Q: The target is a bacterial YdhG-like domain-containing protein: MSGPIAADIDAYIAGFPSEVQLKLQELRATIAKAAPMATEAIKYAMPTFVQDGNLVHFAGYKNHIGFYPAPAGIANFEKELKPYVTSKGAIQFPMDQKIPLSLVTKIVKFRIKDNQDQIAAKQVSKKSSKKTATVKSAARPAAAKPAAAKAVSTKKKTTRGKK

The starting minibinder is: DDYDKIVDAIYELFKKSGLSAQEFAELMIKILRKKGYDLDHIIYLFIELQDKYPGYLSGDDKDQLKQVMVELKEFVDEEEEQQ

Computed backbone of the complex, before any changes:
Amino acid sequence: MSGPIAADIDAYIAGFPSEVQLKLQELRATIAKAAPMATEAIKYAMPTFVQDGNLVHFAGYKNHIGFYPAPAGIANFEKELKPYVTSKGAIQFPMDQKIPLSLVTKIVKFRIKDNQDQIAAKQVSKKSSKKTATVKSAARPAAAKPAAAKAVSTKKKTTRGKK
Amino acid sequence: DDYDKIVDAIYELFKKSGLSAQEFAELMIKILRKKGYDLDHIIYLFIELQDKYPGYLSGDDKDQLKQVMVELKEFVDEEEEQQ
Repeated sequence: MSGPIAADIDAYIAGFPSEVQLKLQELRATIAKAAPMATEAIKYAMPTFVQDGNLVHFAGYKNHIGFYPAPAGIANFEKELKPYVTSKGAIQFPMDQKIPLSLVTKIVKFRIKDNQDQIAAKQVSKKSSKKTATVKSAARPAAAKPAAAKAVSTKKKTTRGKK
Repeated sequence: DDYDKIVDAIYELFKKSGLSAQEFAELMIKILRKKGYDLDHIIYLFIELQDKYPGYLSGDDKDQLKQVMVELKEFVDEEEEQQ
């Protein structure tokens, strides 16, 4: 179904065959239980859970579910993920197999802590650059790449593809 | 790191290309699969691109990237349908 992007996860799931809907709802419920403080959204045209930033994403395909818990959510579970096709930030759960729900729970709980740790690290870095700039000689506030940090000029690409 | 360079290169090409979402998705699949990326990996690259540059993507850029994501998903489904 190549219609418009779904407005929420309910609408997203409703666009699948009923057997796939059950599997996607099972994954959704497992994530929600593991992350009770997370909110649901559609981002990047796919189901997304948000808690202290993006937490995990998932998408349904013909023959698999894509689960996207970020690279840290995969690197820390390499042994348990051996049965699955993985890449740096993506896991494939075959549609014809049970989703490993306990592993999903572990990954989601890890990602909650990982997001909290990233926020804490940013706040320490921010305080550090203010307080200890004289010690470190400011050679490495490289968290923001200058080229990536500049606002892209919005004037240059708003007229193409308007239809 | 080579991965970060690839994400940055995709972002720069997206900003410069002038391609439709479908054309851009097809081009990225062609290039990145040649480099050994499977389709889910390509999808994650686009997630990361959008996460890496929060606040610097215009509303039009965000809408276009959403359509690129739709096109990537459709390509996965079409390929799996032929299995």

A: All structures and effects discussed here are computed predictions, judged at the binding interface, rather than measurements.

Q: What does p.Lys73Glu do to the binder?

A: Computed binding goes down sharply. Lys73, in helix 4, lies against target Tyr61, whereas the mutant cannot be placed reliably. A shorter, negative side chain may suit that aromatic neighbour poorly.

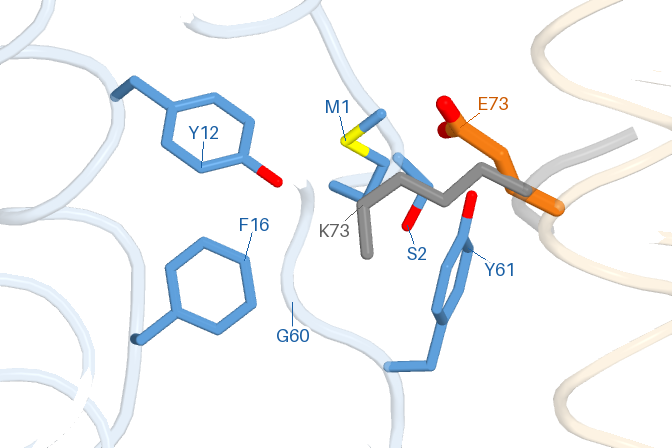
Binder p.Lys73Glu near target Tyr61, with the old side chain gray, the new one orange and target residues blue. Throughout, dashed lines are the polar contacts of just the one model drawn; some don't hold up in repeat predictions, and the text doesn't count them.

Q: And p.Asp40Gly, in helix 3?

A: It is predicted to be highly damaging. Asp40 hydrogen-bonds to target His64 and touches target Gln92. Glycine leaves no dependable pose, perhaps because it removes these contacts and loosens the helix.

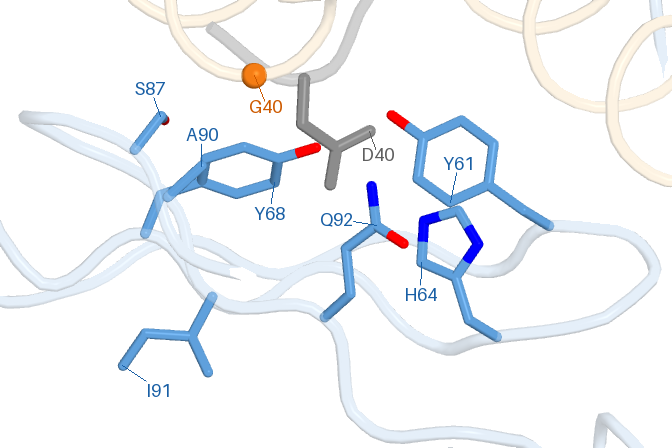
Binder p.Asp40Gly near target His64 and Gln92.

Q: What about p.Ile43Phe with p.Glu80Leu?

A: The pair comes out far behind in the prediction. Ile43 rests on target Tyr61 and Tyr68, while Glu80 hydrogen-bonds to the target's Lys62–His64 stretch. Leucine's side chain cannot make such bonds, but the mutant's placement is uncertain and either mutation could be responsible.

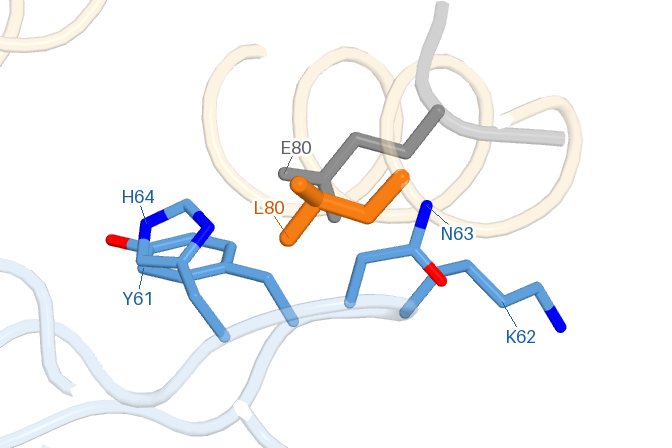
Binder p.Glu80Leu, overlaid on the reference pose, near target Lys62, Asn63 and His64.

Q: How does p.Tyr3Asp with p.Tyr44Glu fare?

A: Computed binding falls steeply. Binder position 3 still touches target Lys88, but position 44 loses target Tyr68, Ala70 and Pro71, keeping only Gly89. Binder Asp40, Ile43 and Glu80 also shed contacts. Replacing a ring with a charge may be the cause, though that change is not isolated.

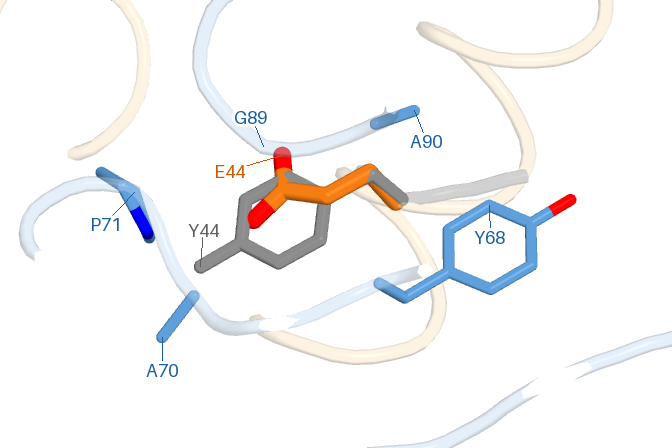
Binder p.Tyr44Glu near target Tyr68, Pro71 and Gly89.

Q: What happens with p.Ile47Leu?

A: It is predicted to be strongly deleterious. Ile47, in helix 3, nestles among target Tyr44, Met46, His57 and Tyr68. Leucine loses target Tyr44, the binder shifts, and its Asp40 parts from target His64 and Gln92. Branching seems to matter here as well as hydrophobicity.

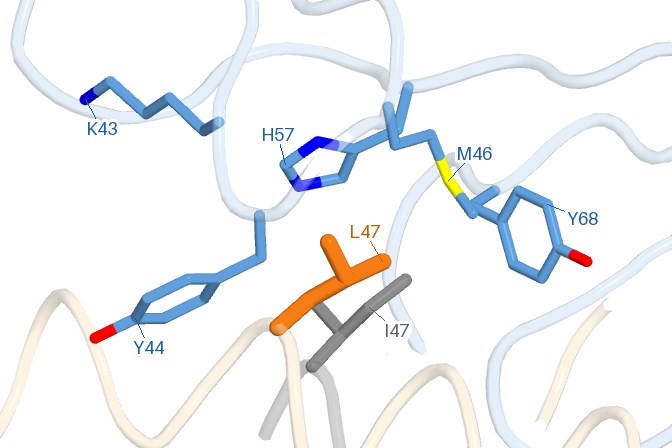
Binder p.Ile47Leu near target Tyr44, Met46, His57 and Tyr68.

Q: And p.Asp40Glu?

A: Computed binding goes down. Glutamate keeps the hydrogen bond to target His64 and adds one to target Tyr68, but binder Ile43 and Ile47 lose target Tyr61 and Tyr68, respectively. The extra length probably disturbs neighbouring packing.

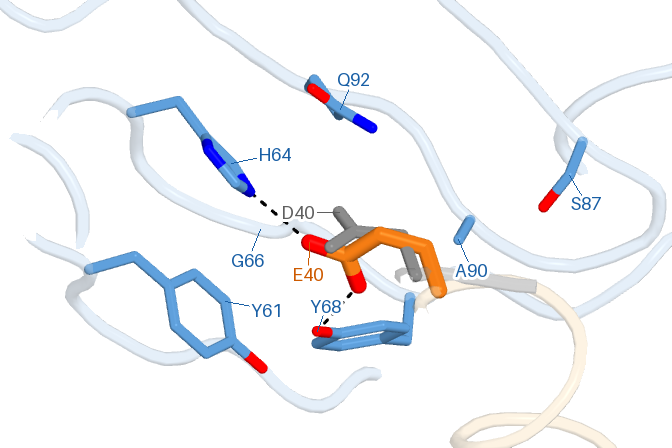
Binder p.Asp40Glu near target His64, Tyr68 and Gln92.

Q: What about p.Ser58Ala, in a binder loop?

A: The prediction puts it far behind. Neither side chain consistently touches the target, so the contacts do not explain this.

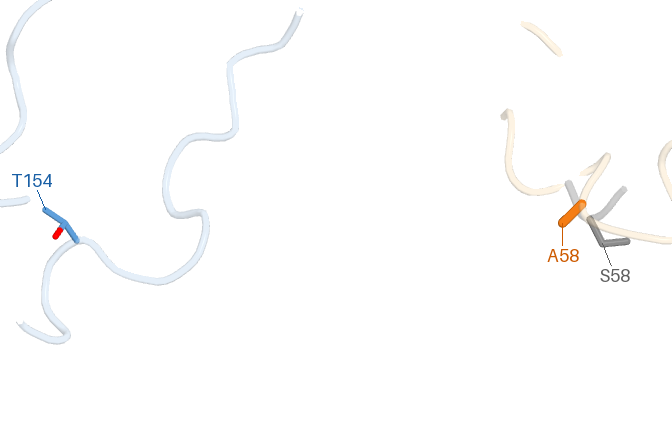
Binder p.Ser58Ala, shown with target Thr154.

Q: How about p.Tyr3Asp with p.Asp77Asn?

A: Together they are predicted to be beneficial, and this mutant replaces the starting design as the reference. Asp3 stays against target Lys88, whose charge it may complement. Asn77, in helix 4, keeps the hydrogen bond to the target's Lys62 backbone, but leans on target Tyr61 instead of Lys62. Neither mutation can be credited alone.

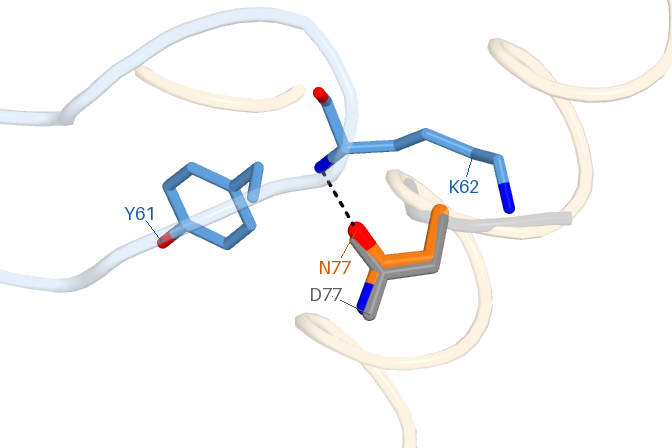
Binder p.Asp77Asn near target Tyr61 and Lys62.

Q: What does p.Tyr44Ala do to this reference?

A: It is predicted to be neutral and is not kept. Alanine retains target Gly89 and loses target Pro71, which binder Glu48 now touches, possibly compensating.

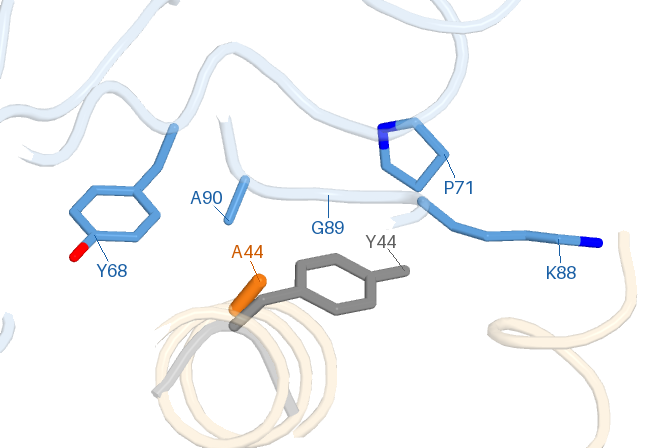
Binder p.Tyr44Ala near target Pro71 and Gly89.

Q: And p.Glu80Tyr?

A: Computed binding drops greatly. Glu80, in helix 4, hydrogen-bonds to target His64 and the backbone of target Lys62 and Asn63. With tyrosine no trustworthy pose emerges, suggesting that a bulky ring cannot replace the carboxylate.

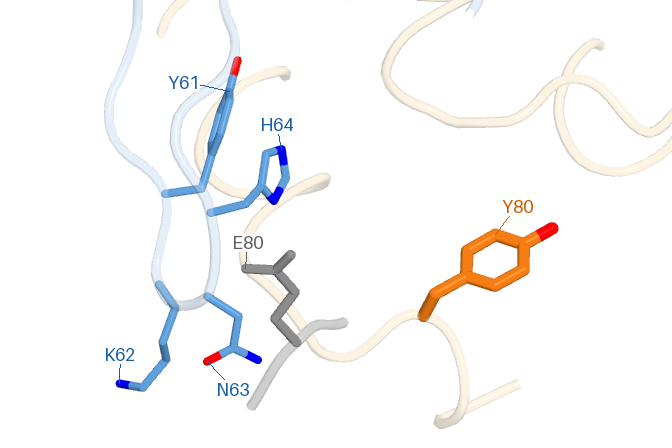
Binder p.Glu80Tyr, overlaid on the reference pose, near target Lys62, Asn63 and His64.

Q: What comes of p.Asp3Trp with p.Asp51Tyr?

A: The combination is predicted to be very damaging. Trp3 still touches target Lys88, without the opposing charge. Tyr51 brushes target Asn54 but lacks aspartate's hydrogen bonds to target Tyr44 and Asn54. Either loss could matter.

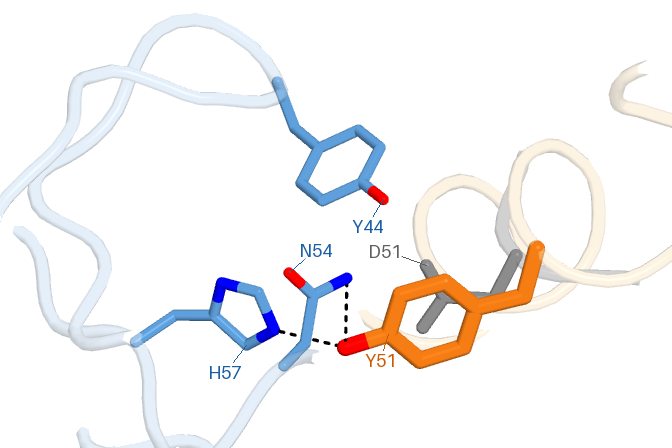
Binder p.Asp51Tyr near target Tyr44 and Asn54.

Q: And p.Asp40Trp?

A: This mutant comes out far behind in the prediction. In the current reference, Asp40 hydrogen-bonds to target His64, Tyr68 and Gln92. Tryptophan only presses against target Tyr68, Ala90 and Gln92, while binder Ile47 loses target Tyr68. Bulk apparently cannot substitute for the polar network.

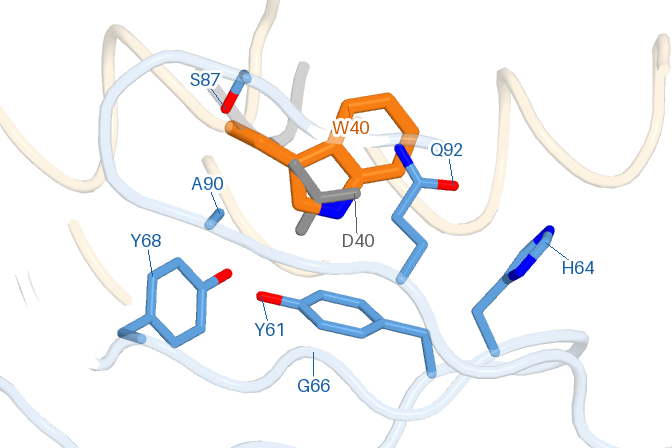
Binder p.Asp40Trp near target His64, Tyr68 and Gln92.

Q: How does p.Lys73Met fare?

A: Computed binding goes up, making this the new reference. Lys73, in the previous one, touches target Ala45 and Tyr61 and hydrogen-bonds to the Ala45 backbone. Methionine gives up that bond but keeps both neighbours. An uncharged, flexible chain plausibly suits this largely nonpolar patch better than lysine or glutamate.

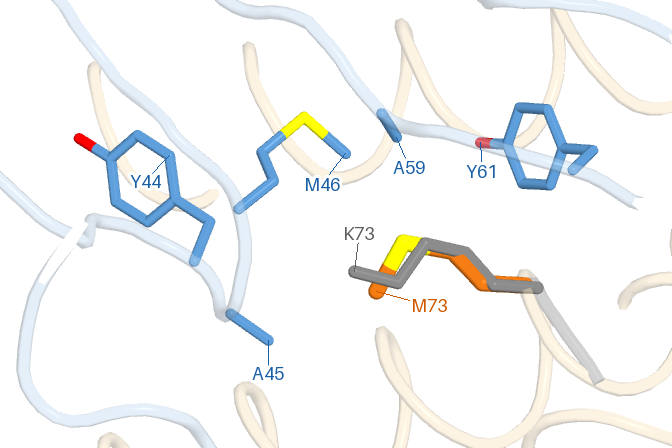
Binder p.Lys73Met near target Ala45 and Tyr61.

Q: What about p.Asp51Glu?

A: It is predicted to be tolerated, with no clear gain, so the reference stands. Glutamate preserves the hydrogen bonds to target Tyr44 and Asn54 and adds one to target His57 as the binder repositions. This site appears to accept either acid.

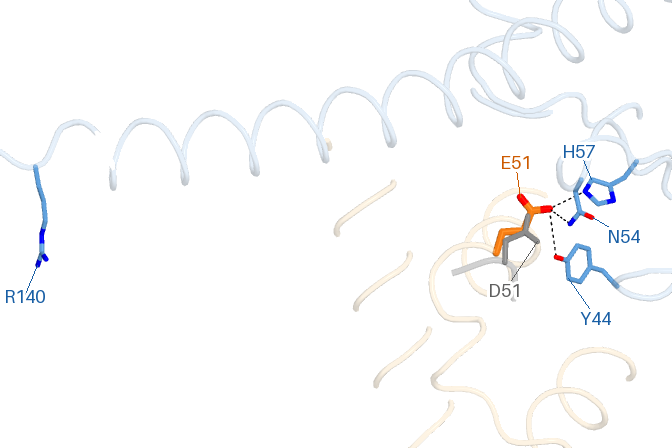
Binder p.Asp51Glu near target Tyr44, Asn54 and His57.

Q: And p.Tyr44Ala, now alongside Met73?

A: Computed binding is about unchanged, and tyrosine stays. Alanine again loses target Pro71. The binder moves, its Met73 reaching target Met46 while its Ile43 leaves target Tyr61. The ring seems dispensable here too.

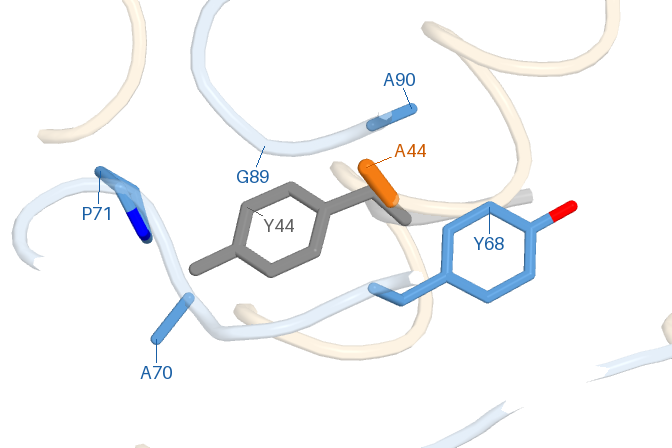
Binder p.Tyr44Ala near target Tyr68, Pro71 and Gly89.

Q: What happens with p.Asp40Leu and p.Glu74Gln together?

A: They are predicted to be severely deleterious. Leu40 touches target Tyr61, Ala90 and Gln92 in an altered pose, without aspartate's hydrogen bonds. Glu74 only grazes target Met1 and Ser2, and Gln74 has no lasting contact. The other mutants at position 40 make leucine the likelier cause, without proving it.

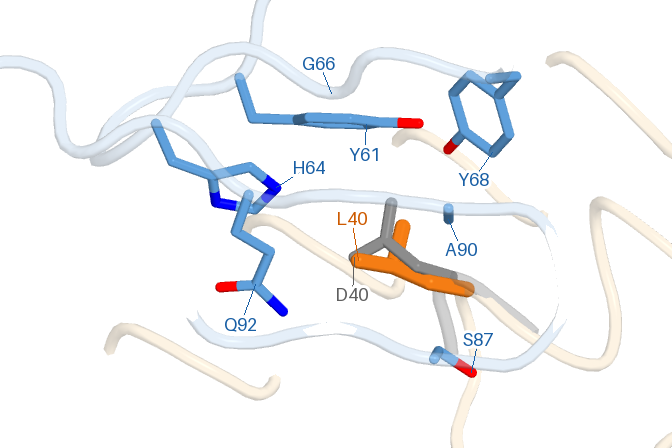
Binder p.Asp40Leu near target Tyr61, His64 and Gln92.

Q: And p.Pro54Ala with p.Val76Ala?

A: Computed binding goes far down. Binder position 54 makes no stable target contact either way, and Ala76 touches target Tyr61 as valine does. The binder shifts, but these contacts leave the loss unexplained.

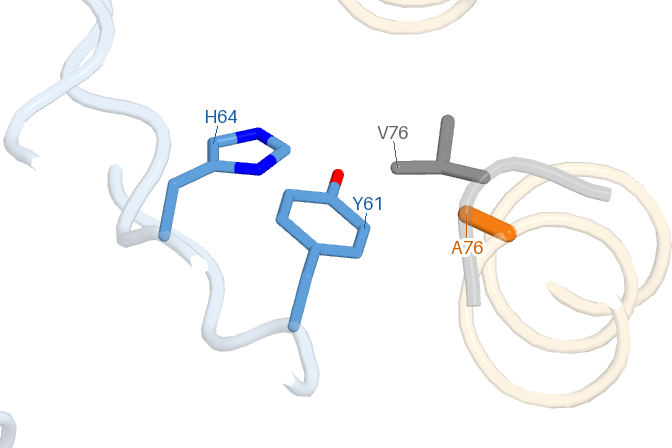
Binder p.Val76Ala near target Tyr61 and His64.

Q: Which design is best overall?

A: The one carrying p.Tyr3Asp, p.Lys73Met and p.Asp77Asn comes out far ahead of the start in the prediction, with a confidently modelled interface. Its sequence is: DDDDKIVDAIYELFKKSGLSAQEFAELMIKILRKKGYDLDHIIYLFIELQDKYPGYLSGDDKDQLKQVMVELMEFVNEEEEQQ

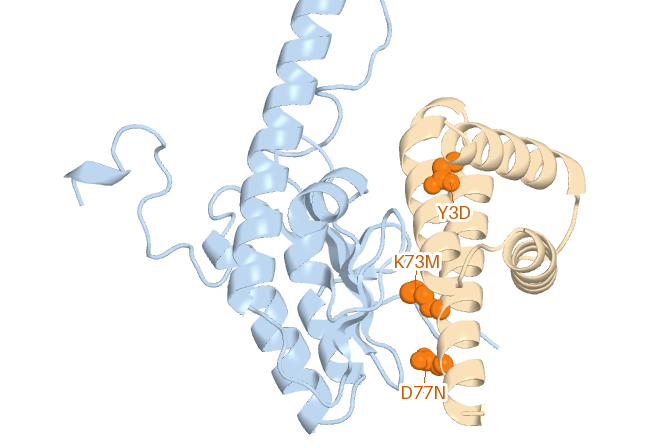
The final complex, with the target pale blue, the binder pale orange and side chains that differ from the start as orange spheres.

Q: What does this target want from a binder?

A: The predictions favor a hydrophobic centre on binder helices 3 and 4, flanked by acidic hydrogen-bonding groups. Binder Ile43, Ile47, Met69, Met73 and Val76 cover the surface around target Tyr44, Met46, Tyr61 and Tyr68, with isoleucine preferred over leucine at 47 and methionine over lysine or glutamate at 73.

Around that centre, they favor a short Asp40 facing target His64, Tyr68 and Gln92, either acid at 51 facing target Tyr44 and Asn54, and Glu80 against target Lys62–His64. Binder Asp3 and Asn77 are favored as a pair, and binder position 44 accepts tyrosine or alanine.

They argue against removing or lengthening the side chain at 40, and against trading the acidic anchors for hydrophobic or aromatic groups. Even positions without a steady target contact, such as binder Ser58, cannot be assumed free to change.